# Redesigning an antibody against a bacterial metallo-beta-lactamase domain-containing protein

Target sequence: MLSIKPIKALSDNYIWLVTTNEGSIVIDPGESKQIIDLVKSNEIDLEGILITHHHYDHTNGIEEILKYKKVEVFGPKK

Starting antibody Fv: VH: EVQLVESGGGLVQPGGSLRLSCEASEITLRKYLMNWVRQAPGKGLEWVSIIYRRGQTNYADSVKGRFTISRDNSKNTMYLQMNSLRAEDTAVYYCARDDDYPGIEFWGQGTLVTVSS VL: QSVLTQPPSVSAAPGQKVTISCSGSSSNIEDNDVSWYQQLPGTAPKLLIYDDDKRLSGIPDRFSGSKSGTSATLGITGLQTGDEADYYCGTFLVKLRKYVFGGGTKLTVL

The antibody sits on the target's helical residues Glu63, Leu66, Lys67 and Tyr68, the loop from Lys69 to Glu72, and nearby Glu22. All structures and effects on binding here are computed, so they may be mistaken.

Numbering is sequential along each chain. Antibody residues are marked heavy or light, and unmarked residues belong to the target. Each design is compared with the template, the best design so far, beginning with the starting antibody.

## 1. What do heavy L29I and light D33I/K95R do?

Predicted binding is improved, and this design becomes the template. In CDR-L1, light Asp33 only grazes Lys67, whereas isoleucine packs against Lys67 and Tyr68. In CDR-L3, light Arg95 adds a salt bridge to the lysine's packing on Glu63. Either change could explain the gain. Heavy position 29 stays out of steady contact.

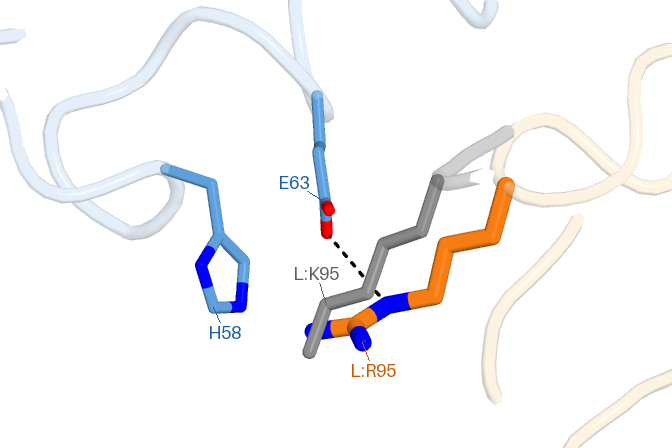
Light K95R near His58 and Glu63, with the old side chain gray, the new one orange and target residues blue. Each close-up shows one of several predicted models, with close polar atoms joined by dashes; the discussion ignores those that don't recur across predictions.

## 2. How does heavy R54K/D98V/Y101Q fare?

The modelled interaction gets much weaker, and no reliable pose emerges. In the template, heavy Arg54 pairs with Glu47, heavy Asp98 pairs with Lys70, and heavy Tyr101 rests on Lys40 and Tyr68. Lysine keeps its predecessor's charge, but valine cannot form a salt bridge, making D98V a plausible culprit.

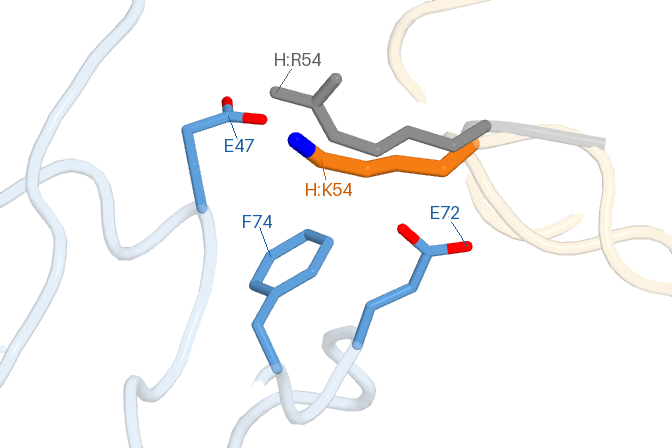
Heavy R54K, laid onto the template's pose, with Glu47, Glu72 and Phe74.

## 3. What follows from heavy Q56N and light F92Y/R95Y?

Predicted binding is essentially unchanged, so the template stays. Light Tyr92 packs on Lys70 as phenylalanine does. The shorter heavy Asn56 loses glutamine's hydrogen bond to Glu72, and light Tyr95 loses hold of Glu63. These outer contacts seem dispensable in this combination.

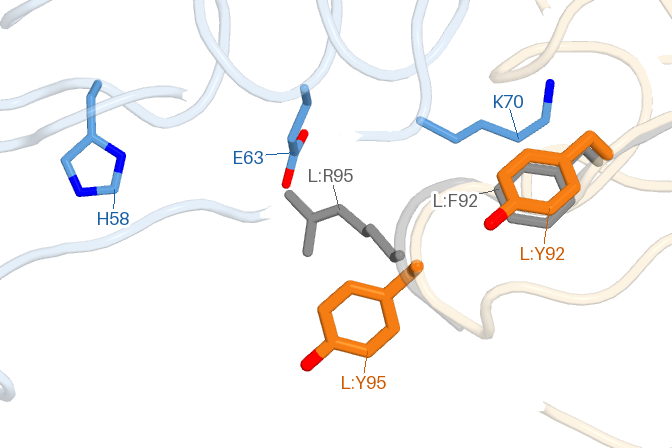
Light F92Y/R95Y with His58, Glu63 and Lys70.

## 4. What about heavy Y52F/Y101H and light D51S?

This design comes out behind in the prediction. The pose shifts, and heavy Phe52 lies on Val71 and Glu72 instead of Lys70. Heavy His101 gives up the packing on Lys40 and Tyr68. Neutral light Ser51 loses aspartate's salt bridge to Lys40 and hydrogen bond to Tyr68. Releasing this flank probably outweighs the new salt bridges to Glu22 and Asp45.

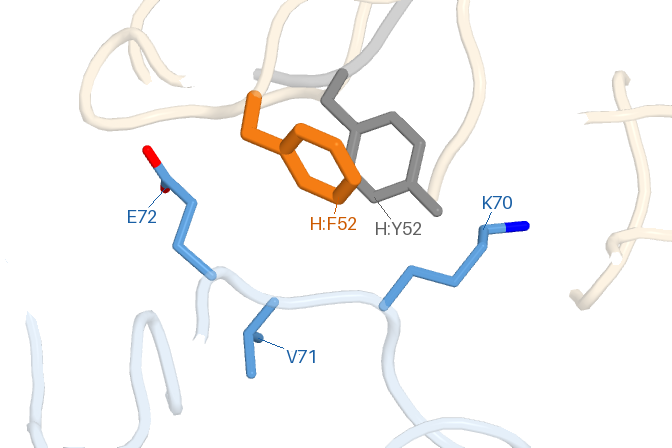
Heavy Y52F with Lys70, Val71 and Glu72.

## 5. What happens with heavy L33D/D100Y?

The pair is predicted to diminish binding sharply, leaving the pose uncertain. In the template, heavy Leu33 packs against Lys70, while heavy Asp100 engages both its charge and its backbone. Aspartate is a poor partner for lysine's hydrocarbon stem, and tyrosine may be too bulky beside the loop.

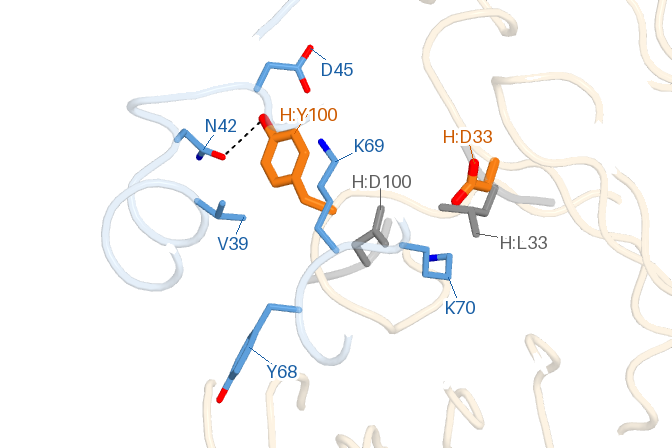
Heavy L33D/D100Y with target residues including Asp45, Tyr68, Lys69 and Lys70.

## 6. Where do heavy D100L and light I33D/R95K lead?

Predicted binding is greatly reduced, with no dependable pose. The light swaps restore starting residues, undoing the changes that added packing on Lys67 and Tyr68 and a salt bridge to Glu63. Since the starting antibody docks with those residues, suspicion falls on heavy Leu100, whose side chain cannot hydrogen-bond to the Lys70 backbone.

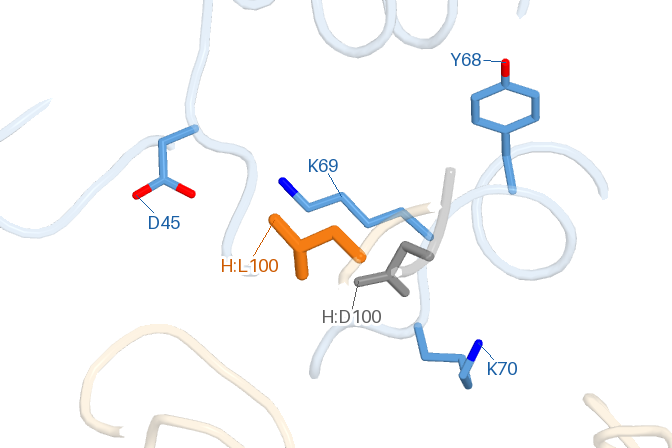
Heavy D100L with Asp45, Tyr68, Lys69 and Lys70.

## 7. How do heavy Y101K and light I33M/D51E compare?

The design comes out about level in the prediction and is not kept. Light Met33 preserves the packing on Lys67 and Tyr68. Light Glu51 retains the Lys40 salt bridge, though not the Tyr68 hydrogen bond. Heavy Lys101 loses tyrosine's packing, but heavy Tyr52 gains Val71 and Glu72, which may compensate.

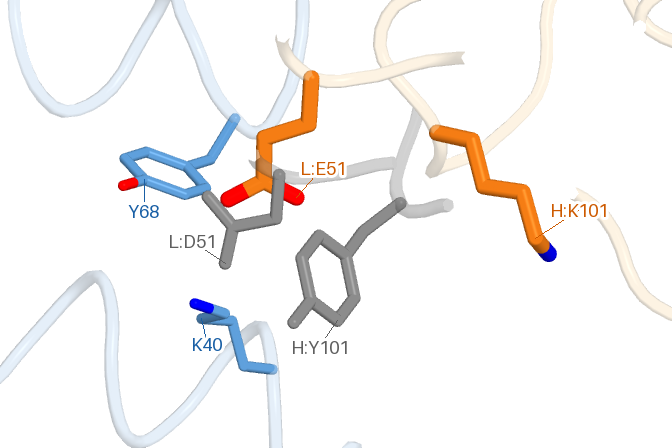
Heavy Y101K and light D51E with Lys40 and Tyr68.

## 8. What is the effect of heavy I104L and light D31R?

The modelled interaction gets stronger, making this the new template. Light Arg31 keeps aspartate's backbone hydrogen bond to Lys67 and also reaches Glu63. A long, positive side chain suits that acidic neighbor, which likely explains the gain. Heavy position 104 has no steady target contact either way, though an indirect effect is possible.

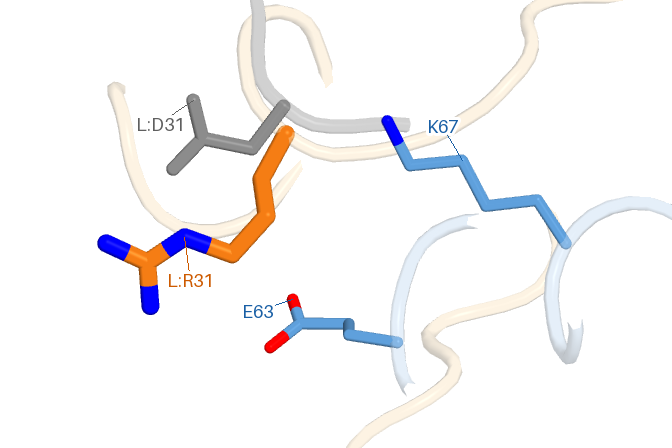
Light D31R with Glu63 and Lys67.

## 9. What does light D51E/F92I do?

It is computed to be highly unfavorable, and the pose becomes unreliable. In the template, light Asp51 holds Lys40 and Tyr68, and light Phe92 lies against Lys70. Design 7 tolerates light Glu51, so the likelier problem is replacing a flat ring beside Lys70 with branched isoleucine.

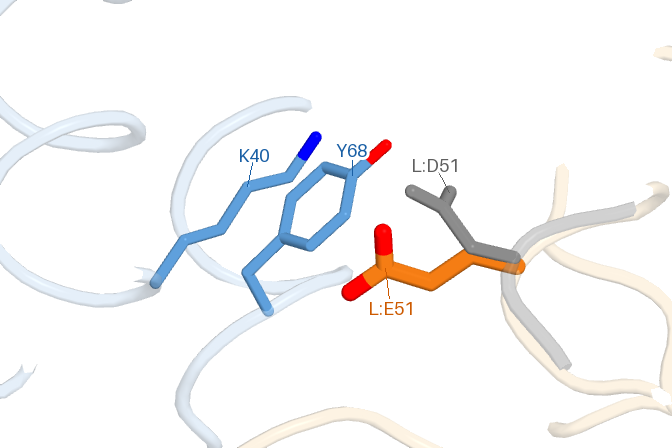
Light D51E, laid onto the template's pose, with Lys40 and Tyr68.

## 10. How does heavy K31P/Y101G turn out?

It comes out far behind in the prediction. In CDR-H1, heavy Pro31 loses lysine's salt bridge to Asp45, although heavy Arg30 picks up that partner. Heavy Gly101 makes a backbone hydrogen bond to Lys70 but has no side chain to cover Lys40 and Tyr68. Proline and glycine may also alter their loops' shapes.

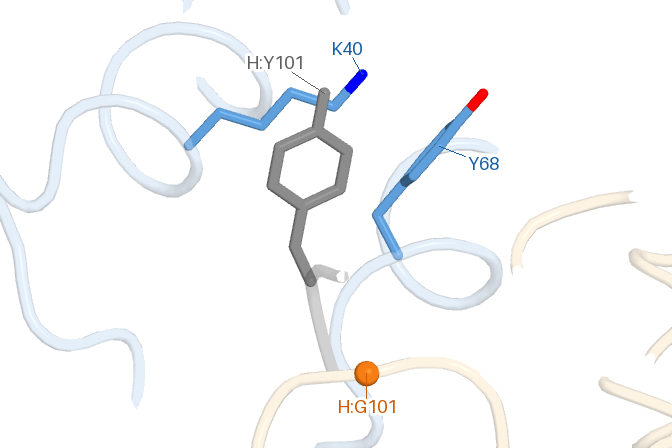
Heavy Y101G with Lys40 and Tyr68.

## 11. What comes of heavy D100S/P102I/E105R?

These CDR-H3 swaps are predicted to boost binding, and all enter the template. Heavy Ser100 gives up aspartate's salt bridge to Lys70 but still packs on Lys69 and bonds to the Lys70 backbone, now adding a hydrogen bond from its own backbone. Small size and polarity may matter more here than charge.

Heavy positions 102 and 105 make no steady target contact before or after, so any contribution is probably indirect. Elsewhere, heavy Arg30 gains Glu22 and heavy Tyr52 gains Val71 and Glu72, while light Asp51 lets go of Tyr68.

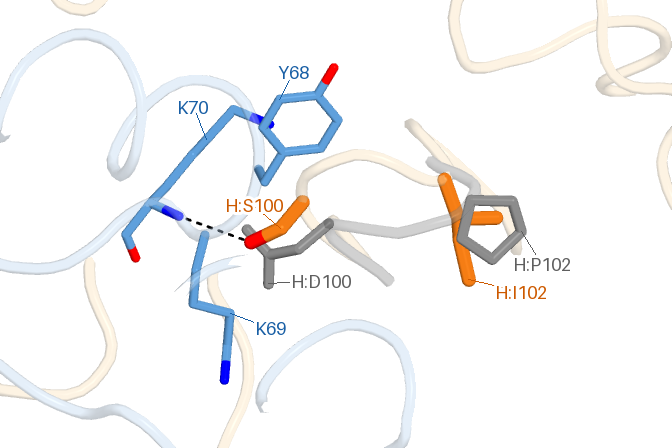
Heavy D100S/P102I with Tyr68, Lys69 and Lys70.

## 12. What do heavy R54T/S100N and light D51E bring?

Predicted binding is reduced. Heavy Thr54 hydrogen-bonds to Glu72 but loses arginine's Glu47 salt bridge and Phe74 packing. Heavy Gly55 and Gln56 also lose their backbone bonds to Glu72, suggesting that CDR-H2 loosens. Heavy Asn100 keeps most of serine's contacts, and light Glu51 still pairs with Lys40.

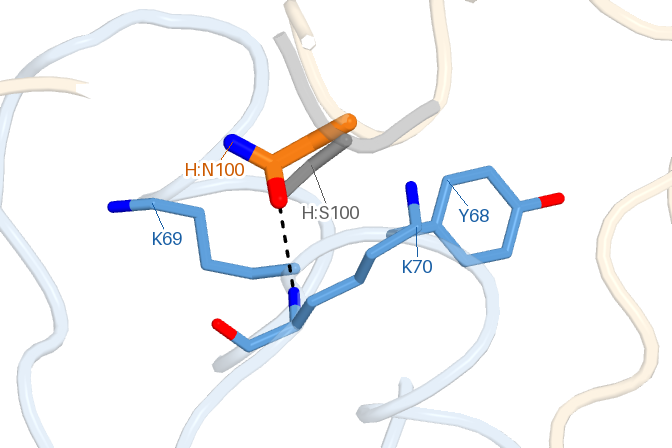
Heavy S100N with Tyr68, Lys69 and Lys70.

## 13. What about heavy L33G/D98Y and light R31Y?

The modelled interaction gets far weaker, with no trustworthy pose. Glycine removes the heavy Leu33 side chain that flanks Lys70. The tyrosines remove the charges pairing heavy Asp98 with Lys70 and light Arg31 with Glu63. Dismantling the pocket around Lys70 is probably the larger cost.

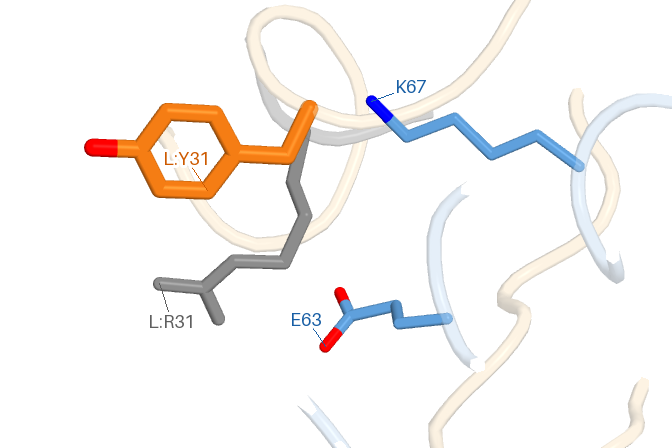
Light R31Y, laid onto the template's pose, with Glu63 and Lys67.

## 14. How do heavy Y52K/R53N and light R95H fare?

They are computed to be strongly unfavorable. Heavy Lys52 only brushes Lys70 and Val71, where tyrosine packs along the loop. Heavy Asn53 hydrogen-bonds to Glu47 and removes arginine's like charge near Lys69, but loses its bonds to Asp45 and the Glu22 backbone. Light His95 leaves Glu63. Because design 3 tolerates a similar departure, the CDR-H2 swaps look more responsible.

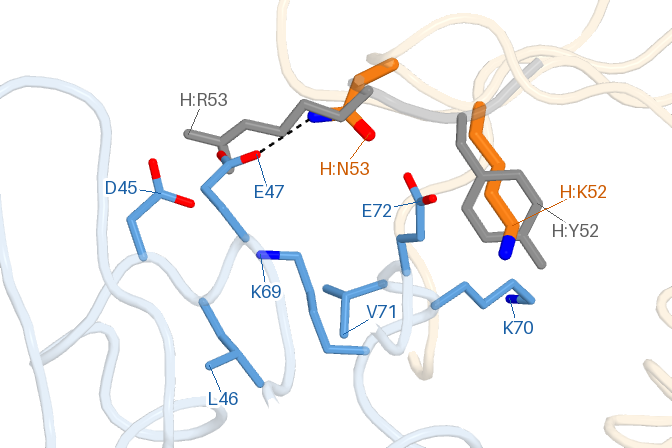
Heavy Y52K/R53N with target residues including Asp45, Glu47 and Lys69 to Glu72.

## 15. What happens with heavy D98E/S100E?

Predicted binding is sharply reduced. Heavy Glu98 keeps the Lys70 salt bridge, but light Tyr99 loses its hydrogen bond to that lysine. Heavy Glu100 pairs with Lys69, yet abandons serine's hydrogen bonds to Lys70 and approaches the like-charged Asp45. The longer side chains seem to offer suitable charge with unsuitable geometry.

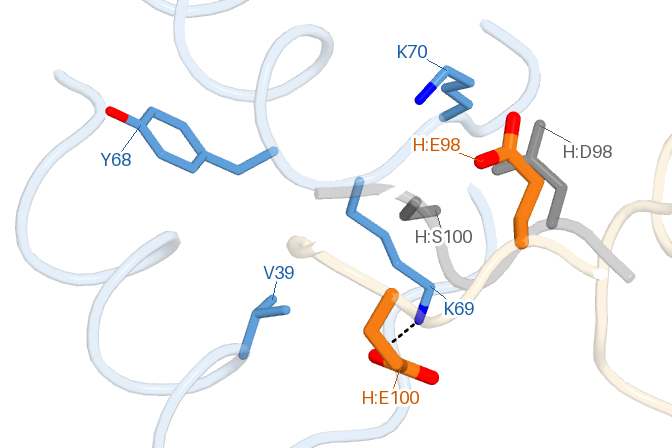
Heavy D98E/S100E with Val39, Tyr68, Lys69 and Lys70.

## What the target wants

Design 11 is the best overall, far ahead of the start in predicted binding and with a confidently modelled interface. It carries heavy L29I/D100S/P102I/I104L/E105R and light D31R/D33I/K95R.

Final antibody: VH: EVQLVESGGGLVQPGGSLRLSCEASEITIRKYLMNWVRQAPGKGLEWVSIIYRRGQTNYADSVKGRFTISRDNSKNTMYLQMNSLRAEDTAVYYCARDDSYIGLRFWGQGTLVTVSS VL: QSVLTQPPSVSAAPGQKVTISCSGSSSNIERNIVSWYQQLPGTAPKLLIYDDDKRLSGIPDRFSGSKSGTSATLGITGLQTGDEADYYCGTFLVRLRKYVFGGGTKLTVL

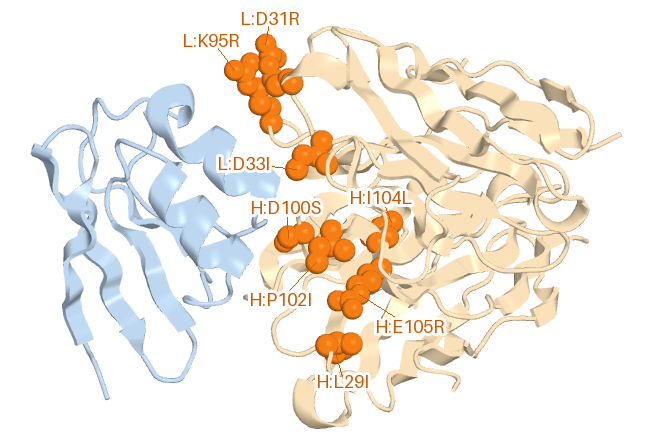
The final complex, with the target pale blue, the antibody pale orange and side chains that differ from the start as orange spheres.

Every design combines swaps, so preferences at single positions are inferences. The predictions favor enclosing Lys70, with heavy Leu33, heavy Tyr52 and an aromatic at light 92 packed against it. Short, acidic heavy Asp98 and the hydrogen-bonding light Tyr99 complete the pocket, while a small polar residue at heavy 100, preferably serine, holds the loop's backbone.

Around that center, they favor positive side chains at heavy 30, 31, 53 and 54 facing Glu22, Asp45 and Glu47, and arginine at light 31 facing Glu63. Light 95 is more forgiving. Lys67 and Tyr68 suit a hydrophobic residue at light 33, and Lys40 suits an acid at light 51. Heavy Tyr101 covers Lys40 and Tyr68, although lysine is tolerated there in one combination.

The predictions argue against bulky or long side chains at heavy 100, replacing heavy Asp98, stripping the packing around Lys70, and shortening the CDR-H2 arginines to neutral residues.